How do you get a small protein to grip a surface made of acidic side chains, exposed backbone and a few greasy groups? Burying a charge is costly, and glycine offers no side chain to hold. That is the problem on this Knr4/Smi1-like domain-containing protein from the PVC group of bacteria.

The target: MPDRYTEKKALLPSSYVEFMETFNGWEGDLGEVLGYIALWDRESIHERWIDYEMAQNLNDRWFSFGSNGGGEMLCFDLASGGDRIFWIPFVGMSGEEAILRSHTFKTIADRIGEIHGS

The starting binder, 74 residues long: SKEEVEEILEAAKEMQEEFGELFRMMFRVEEEVKDDPELLEIHEEAHVEVDELERKFWKFMQHIYKEAKKELEQ

Modelled complex:
Amino acid sequence: MPDRYTEKKALLPSSYVEFMETFNGWEGDLGEVLGYIALWDRESIHERWIDYEMAQNLNDRWFSFGSNGGGEMLCFDLASGGDRIFWIPFVGMSGEEAILRSHTFKTIADRIGEIHGS
Amino acid sequence: SKEEVEEILEAAKEMQEEFGELFRMMFRVEEEVKDDPELLEIHEEAHVEVDELERKFWKFMQHIYKEAKKELEQ
């Protein structure tokens, strides 16, 4: 059975797929604007999809790929596509609680690339 | 009740800061031990346990949130 990442890979932003091919997870503090983030590896994406009952709580529209370390998950909206990032709280988890962020996944990937020398 | 839901969300926000501090500390420690394979392995094992604790905490909070919301809707 395919894991959550593999199942949705064709719908995921290319900036995220390229990132996952290089890092397969990443965790760190990206400063005051981007903050602390945890980007889950493929196994963790699947485990949390199951453990948090995300299919029921968020349905198939949302793809959760990380955490801000402070109670919100980082998500893509697969219905609209693109690499816009939404925060959805772990407690009270619902697509109706999604908060669009001002930065995209490419912004995060570029910052991480700078730290590691790309 | 509505008060219970608000208290649960406030507790989640308070724990948000605590887990953030813990993860930041874990990264600082990793930098201190990265050149010592034995210590790095111990750090990685500890990191896994912290991740599991966070997962269990959020699952618990979501559970009691759902129960409080259900009671409010009745």

The starting design has no reliably predicted position on the target. Each variant is built on the best design so far, the reference, and compared with it. Every structure and outcome here is computed, and nothing has been measured.

## Q62L

Can we make Q62L without losing binding? Yes, predicted binding holds steady. The leucine, in the binder's second helix, rests against the target's Y52 and M93, plausible partners for a greasy side chain. That brings no overall gain, so the starting design remains the reference.

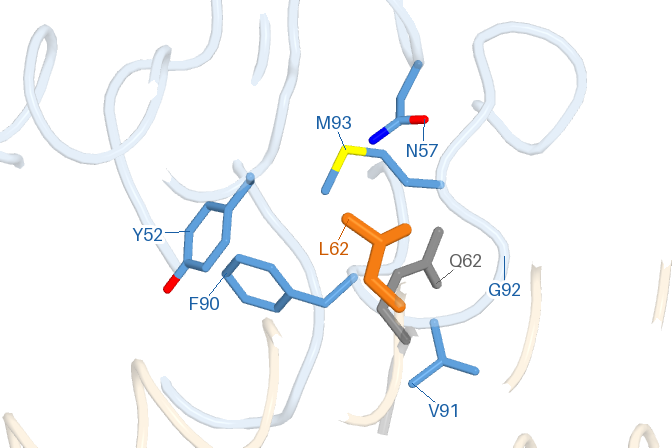
Q62L near target Y52, V91 and M93, with the old side chain gray, the new one orange and target residues blue. The close-ups each come from a single predicted structure, whose polar contacts are dashed; a bond that most other predictions lack is treated as absent in the text.

## K66Q

Is K66Q deleterious? No, it is predicted to be neutral. The mutation removes a positive charge from the second helix, but the binder finds no dependable placement with either residue, so there are no contacts to interpret. K66 stays.

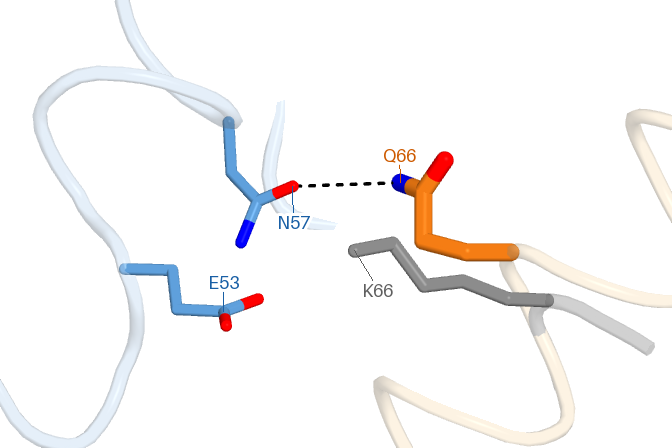
K66Q with target E53 and N57.

## Q16N

Should we expect Q16N to boost binding? Yes, a boost is predicted. Where the reference has no settled position, this variant lays N16, in the first helix, against the target's G71. Asparagine keeps glutamine's amide on a shorter stalk, which may suit a close approach to bare backbone. This becomes the reference.

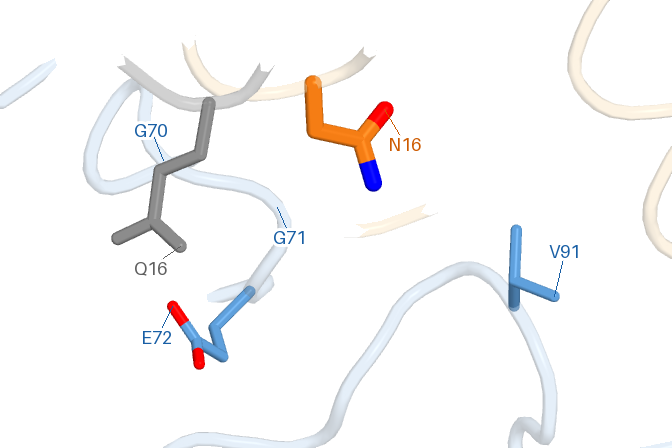
Q16N beside target G70, G71, E72 and V91.

## W58N

Does W58N strengthen or weaken the complex? It is predicted to strengthen it. The second-helix tryptophan packs against target Y52, E53, F90 and V91 and hydrogen bonds to the F90 backbone. Asparagine gives up that bond and E53 but keeps the hydrophobic neighbors.

Elsewhere, binder N16 reaches target G70 and binder R55 forms a salt bridge with target E47, although binder D51 comes close to the similarly charged target E27. A compact, neutral amide may let the whole binder seat better. We carry W58N forward.

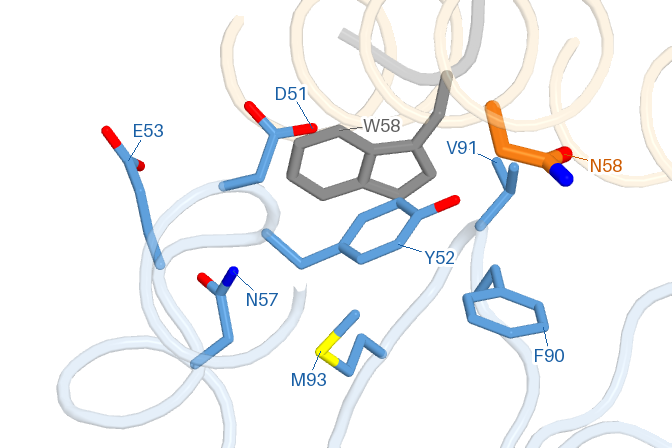
W58N among target Y52, E53, F90 and V91.

## L9N/K66V

Is L9N/K66V a favorable change? No, the prediction is unfavorable. In the first helix, L9 packs on target V91, which asparagine only grazes. Valine at 66 gives up the lysine's salt bridge to target E53 and hydrogen bond to target N57, and binder N58 also loses V91. Thinner cover over V91 is a plausible cost, but the mutations arrive together and we cannot divide the blame. Neither is kept.

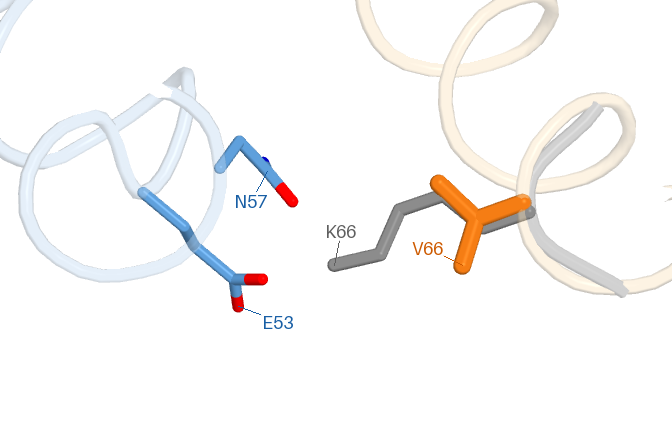
K66V with target E53 and N57.

## R55H/E67L

Can we make R55H/E67L without sacrificing binding? Yes, predicted binding improves. Both positions lie in the second helix. R55 forms salt bridges with target E47 and D51 and touches Y52, but it also sits near the positive R48. Histidine, shorter and mostly uncharged, packs on R48, D51 and Y52 and hydrogen bonds to D51. Binder K59 gains a backbone hydrogen bond to target Y52, and binder Q62 settles against Y52 and V91.

Position 67 has no lasting target contact with either residue. Relief of charge repulsion at 55 is a tempting explanation, but neither mutation is tested alone. Both enter the reference.

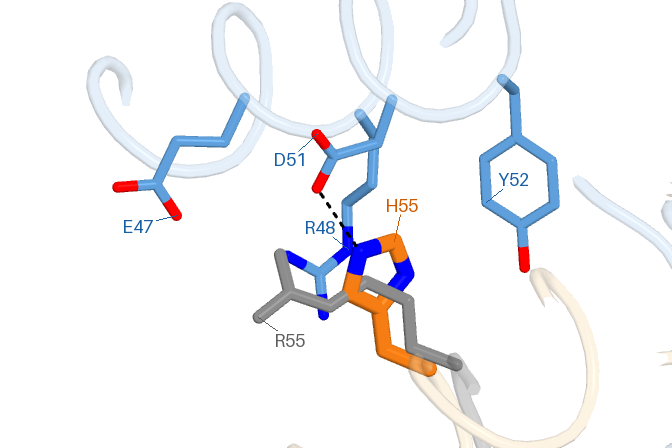
R55H among target E47, R48, D51 and Y52.

## N58M

Is N58M harmful to binding? Yes, and the predicted loss is large. Methionine touches target Y52 and F90, just as asparagine does in the reference. Nearby, binder Y65 gains target V91, but Q62 loses it and K59 loses its backbone hydrogen bond to target Y52. The longer side chain may unsettle its neighbors on the helix, so we keep N58.

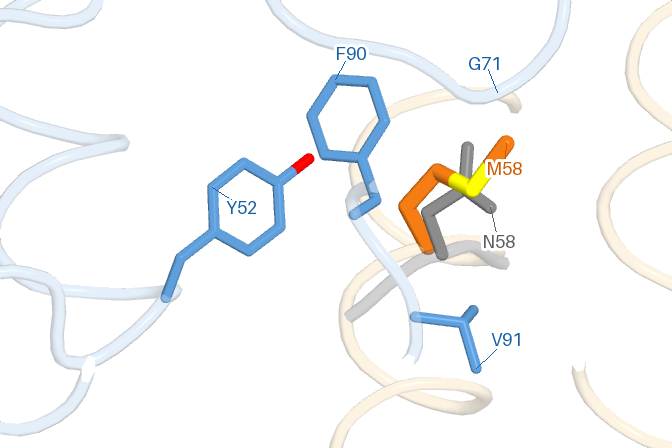
N58M with target Y52, G71, F90 and V91.

## F27R/N58D

Should we expect a boost from F27R/N58D? No, expect a steep decline in modelled binding. The first-helix F27 lies on target G28 and D29, whereas arginine touches G28 and Y36 and hydrogen bonds to the backbone of target E27. Aspartate at 58 keeps target Y52 and F90 but puts a charge against their rings.

Binder H55 gains a hydrogen bond to target Y52 and loses its packing on target D51, while binder K59 and Q62 lose their links to Y52. Shielding the new acid from water could be costly, though losing the phenylalanine may matter too. The pair is dropped.

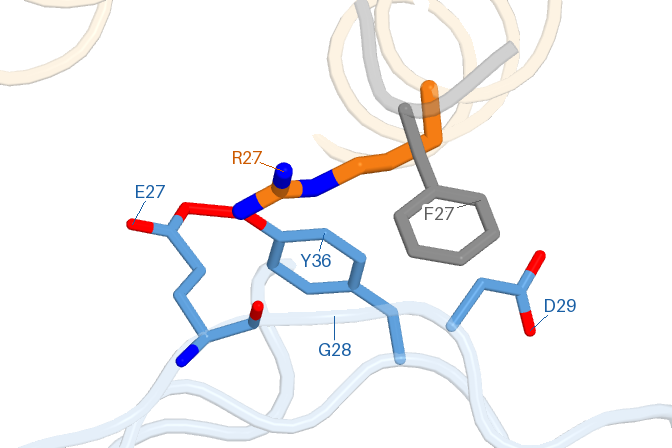
F27R beside target E27, G28, D29 and Y36.

## N58F

Does N58F strengthen or weaken the complex? The model says it weakens it. Phenylalanine packs on target Y52 and F90 and adds V91, and binder Q62 and H63 gain hydrogen bonds. In the first helix, however, A12, N16 and F23 lose target V91, G70 and G69, respectively. A bulky ring may fit locally at the other helix's expense. N58 stays.

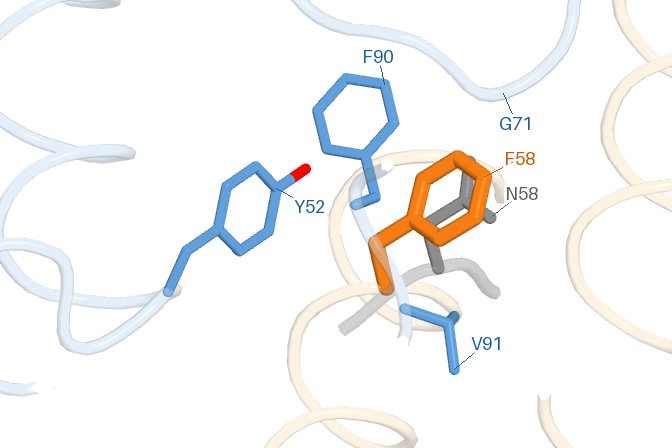
N58F with target Y52, G71, F90 and V91.

## K59V

Would K59V be a favorable change? Yes, the prediction favors it. This second-helix lysine packs on target D51 and Y52, with a salt bridge to the former and a backbone hydrogen bond to the latter. Valine retains only the packing. The contacts do not explain the gain, though a short, rigid side chain may give up less freedom on binding. K59V joins the reference.

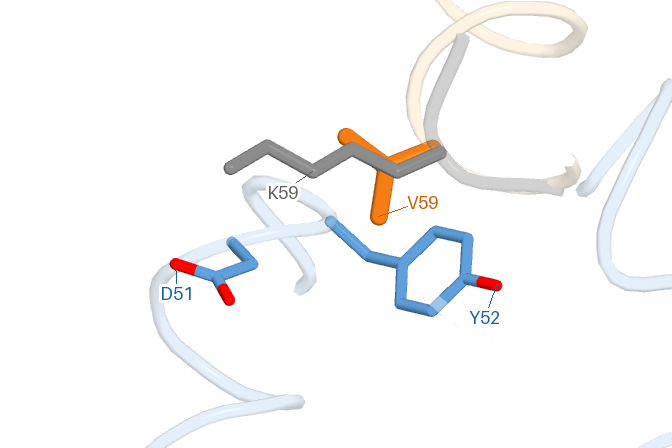
K59V against target D51 and Y52.

## K13A

Can we make K13A without losing binding? Yes, binding is expected to stay level. Neither lysine nor alanine at this first-helix position makes a persistent contact with the target, which fits the lack of effect. The reference keeps K13.

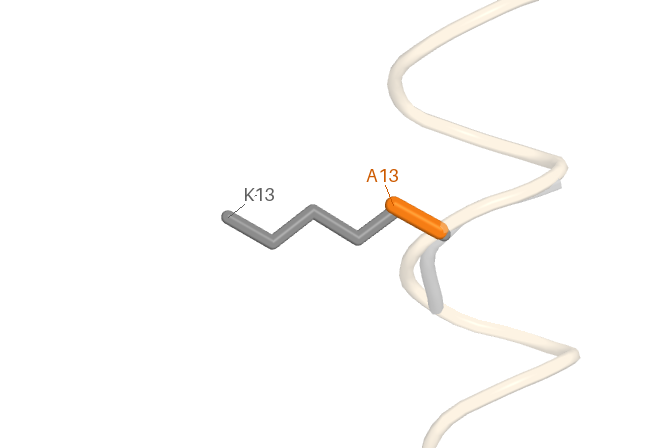
K13A, with no target residue close enough to be drawn.

## K66E

Is K66E deleterious? No, it comes out neutral in the prediction. The lysine's salt bridge with target E53 and hydrogen bond to N57 disappear, and glutamate just brushes N57. Binder R24 also loses target D29. Tolerance of a reversed charge suggests that this salt bridge contributes little. With nothing gained, K66 stays.

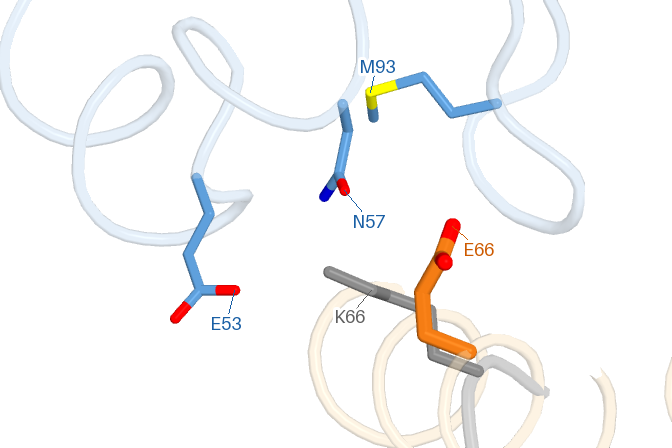
K66E near target E53, N57 and M93.

## N58E

Should we expect N58E to boost binding? No, predicted binding falls sharply. Glutamate keeps target Y52 and F90 but loses V91. Binder Y65 picks up V91 as Q62 lets it go, Q62 shifts its hydrogen bond from the backbone of target G92 to that of Y52, and binder K66 stops packing on target N57.

We keep asparagine. Every alternative tried here is larger, charged or both, which suggests a snug spot that suits a small neutral side chain.

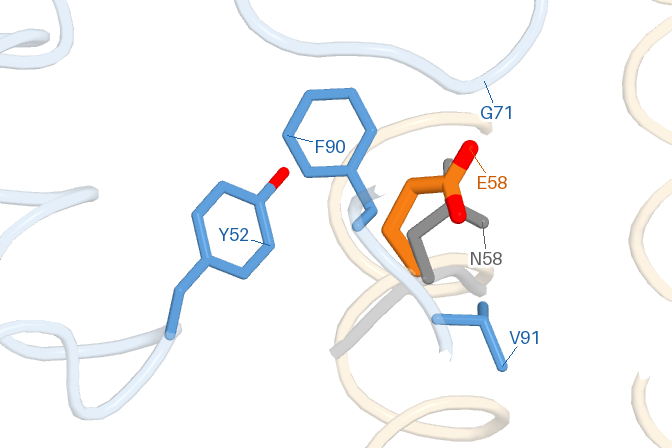
N58E with target Y52, G71, F90 and V91.

## N16G

Does N16G strengthen or weaken the complex? It weakens the predicted complex greatly. Asparagine nestles against target G70 and G71, while glycine makes only glancing contact with the G69 to G71 loop. Binder Q62 also loses target Y52. Glycine probably leaves a gap and may loosen the first helix. Since glutamine also fares worse, the right length seems to matter, and N16 stays.

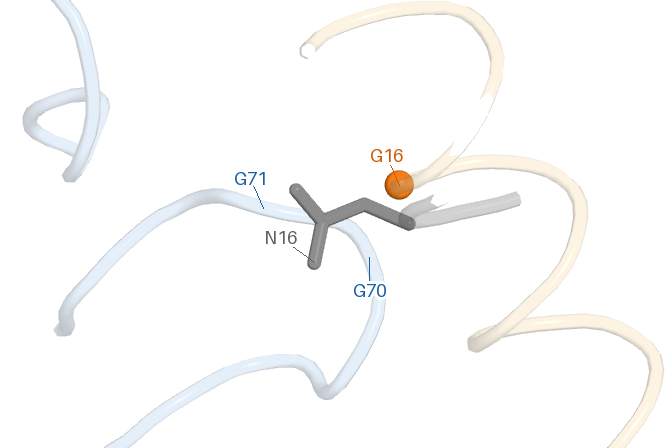
N16G facing target G70 and G71.

## Y65R

Is Y65R a favorable change? No, it is predicted to be strongly unfavorable. The second-helix tyrosine lies on target G92. Arginine touches G92 and V91, but binder Q62 and K66 lose their packing on target Y52 and N57. A flat ring may cover exposed backbone better than a flexible, charged chain does. We retain Y65.

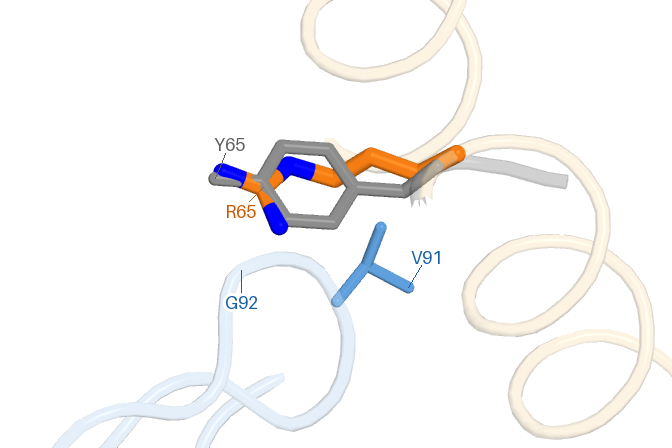
Y65R beside target V91 and G92.

## F23Y

Can we make F23Y without giving up binding? Yes, modelled binding is about the same. Either ring packs from the first helix onto target Y36 and G69, so the added hydroxyl appears to be tolerated. Binder R24 loses target D29 and Y36 with no evident penalty. The reference is unchanged.

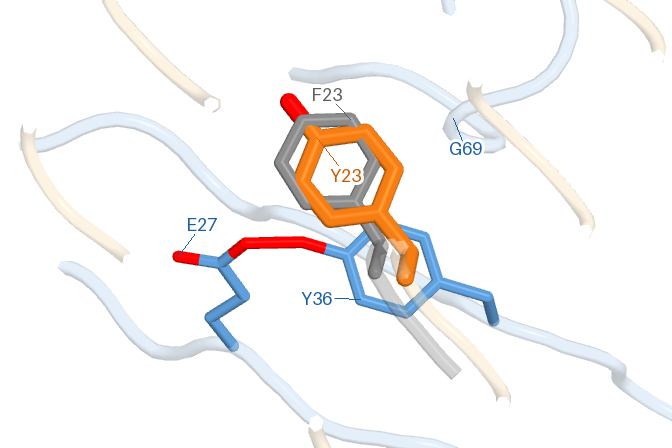
F23Y with target E27, Y36 and G69.

## A12Y

Is A12Y harmful to binding? Yes, the computed drop is large. The first-helix alanine packs on target V91, and tyrosine reaches G71 as well. Binder F27 and E54 gain contacts, but L9 loses target V91, N16 loses G71, and the backbone hydrogen bond between binder G20 and target G69 breaks. The ring probably pries the helix off the glycine loop. A12 stays.

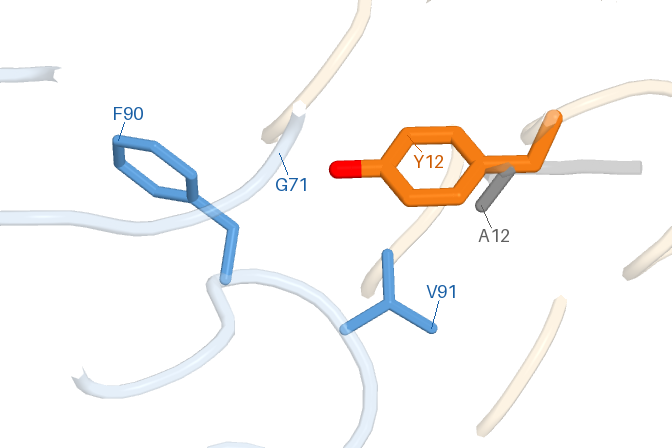
A12Y among target G71, F90 and V91.

## A12D

Should we expect A12D to improve binding? No, a large decline is predicted. Aspartate still touches target V91, but binder L9 and M61 no longer do, and R24 loses target Y36. New second-helix contacts from H55, Q62 and Y65 do not compensate. An acid is a poor partner for valine, and together with the tyrosine result this suggests that position 12 needs to be small and nonpolar. We keep alanine.

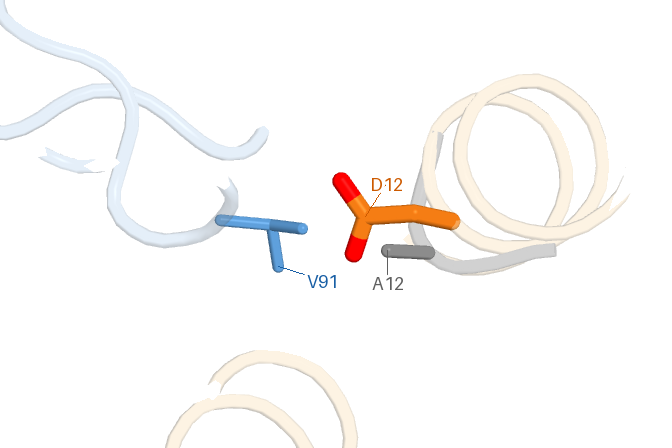
A12D against target V91.

## M61E

Does M61E strengthen or weaken the complex? It is predicted to weaken it severely. Both side chains reach target V91 from the second helix, but with glutamate, binder L9 and A12 lose V91 and R24 loses target D29. Binder E54, H55 and N58 gain contacts elsewhere. The charge likely disrupts the hydrophobic cluster around V91, so M61 stays.

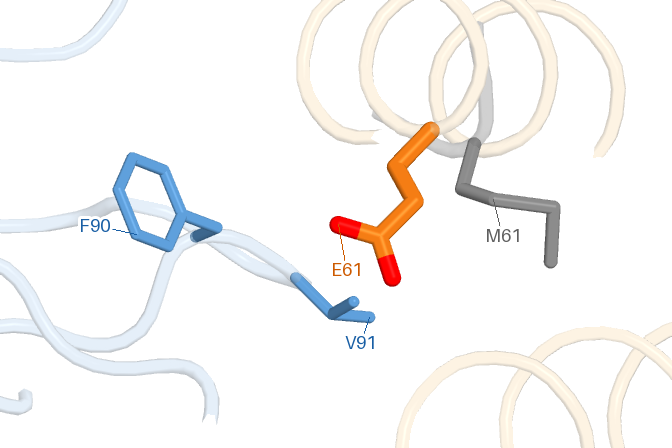
M61E beside target F90 and V91.

## What this target wants

The best design carries Q16N/R55H/W58N/K59V/E67L. Its predicted binding is far better than the starting design's, and its interface is modelled with confidence.

Its sequence: SKEEVEEILEAAKEMNEEFGELFRMMFRVEEEVKDDPELLEIHEEAHVEVDELEHKFNVFMQHIYKLAKKELEQ

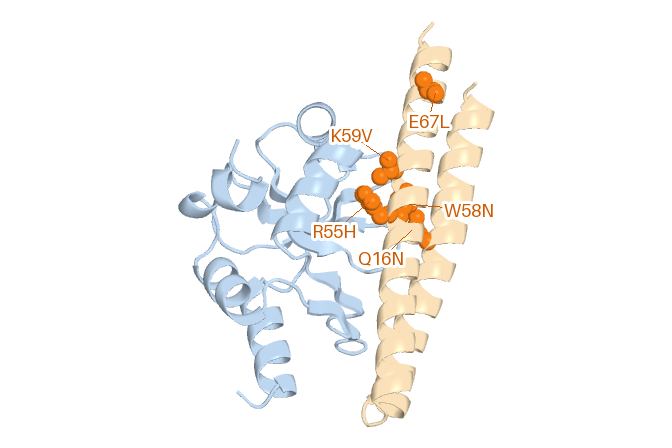
The final complex, with the target pale blue, the binder pale orange and side chains that differ from the start as orange spheres.

The predictions favor a nonpolar collar around target V91, supplied by binder L9, A12 and M61, with 12 kept small. Beside it, against target Y52, F90 and V91, binder position 58 does best as a compact, neutral asparagine.

Along the target's G69 to G71 loop, they favor a close fit: asparagine at binder position 16, a backbone hydrogen bond from G20, and phenylalanine or tyrosine at 23. Other binder rings cover glycines too, Y65 on target G92 and F27 on target G28, although F27 is never changed alone.

Around target D51 and Y52, the favored binder has valine at 59 and histidine at 55, the latter introduced only alongside E67L. Positions 13 and 66 look forgiving, and salt bridges are a poor guide, since those from 55, 59 and 66 can each be given up without a predicted loss.

The things to avoid, according to the predictions, are acids at binder positions 12, 58 and 61, bulk at 12 or 58, glycine at 16 and arginine at 65. A new local contact appears to be worth little if it comes at the cost of either helix's fit.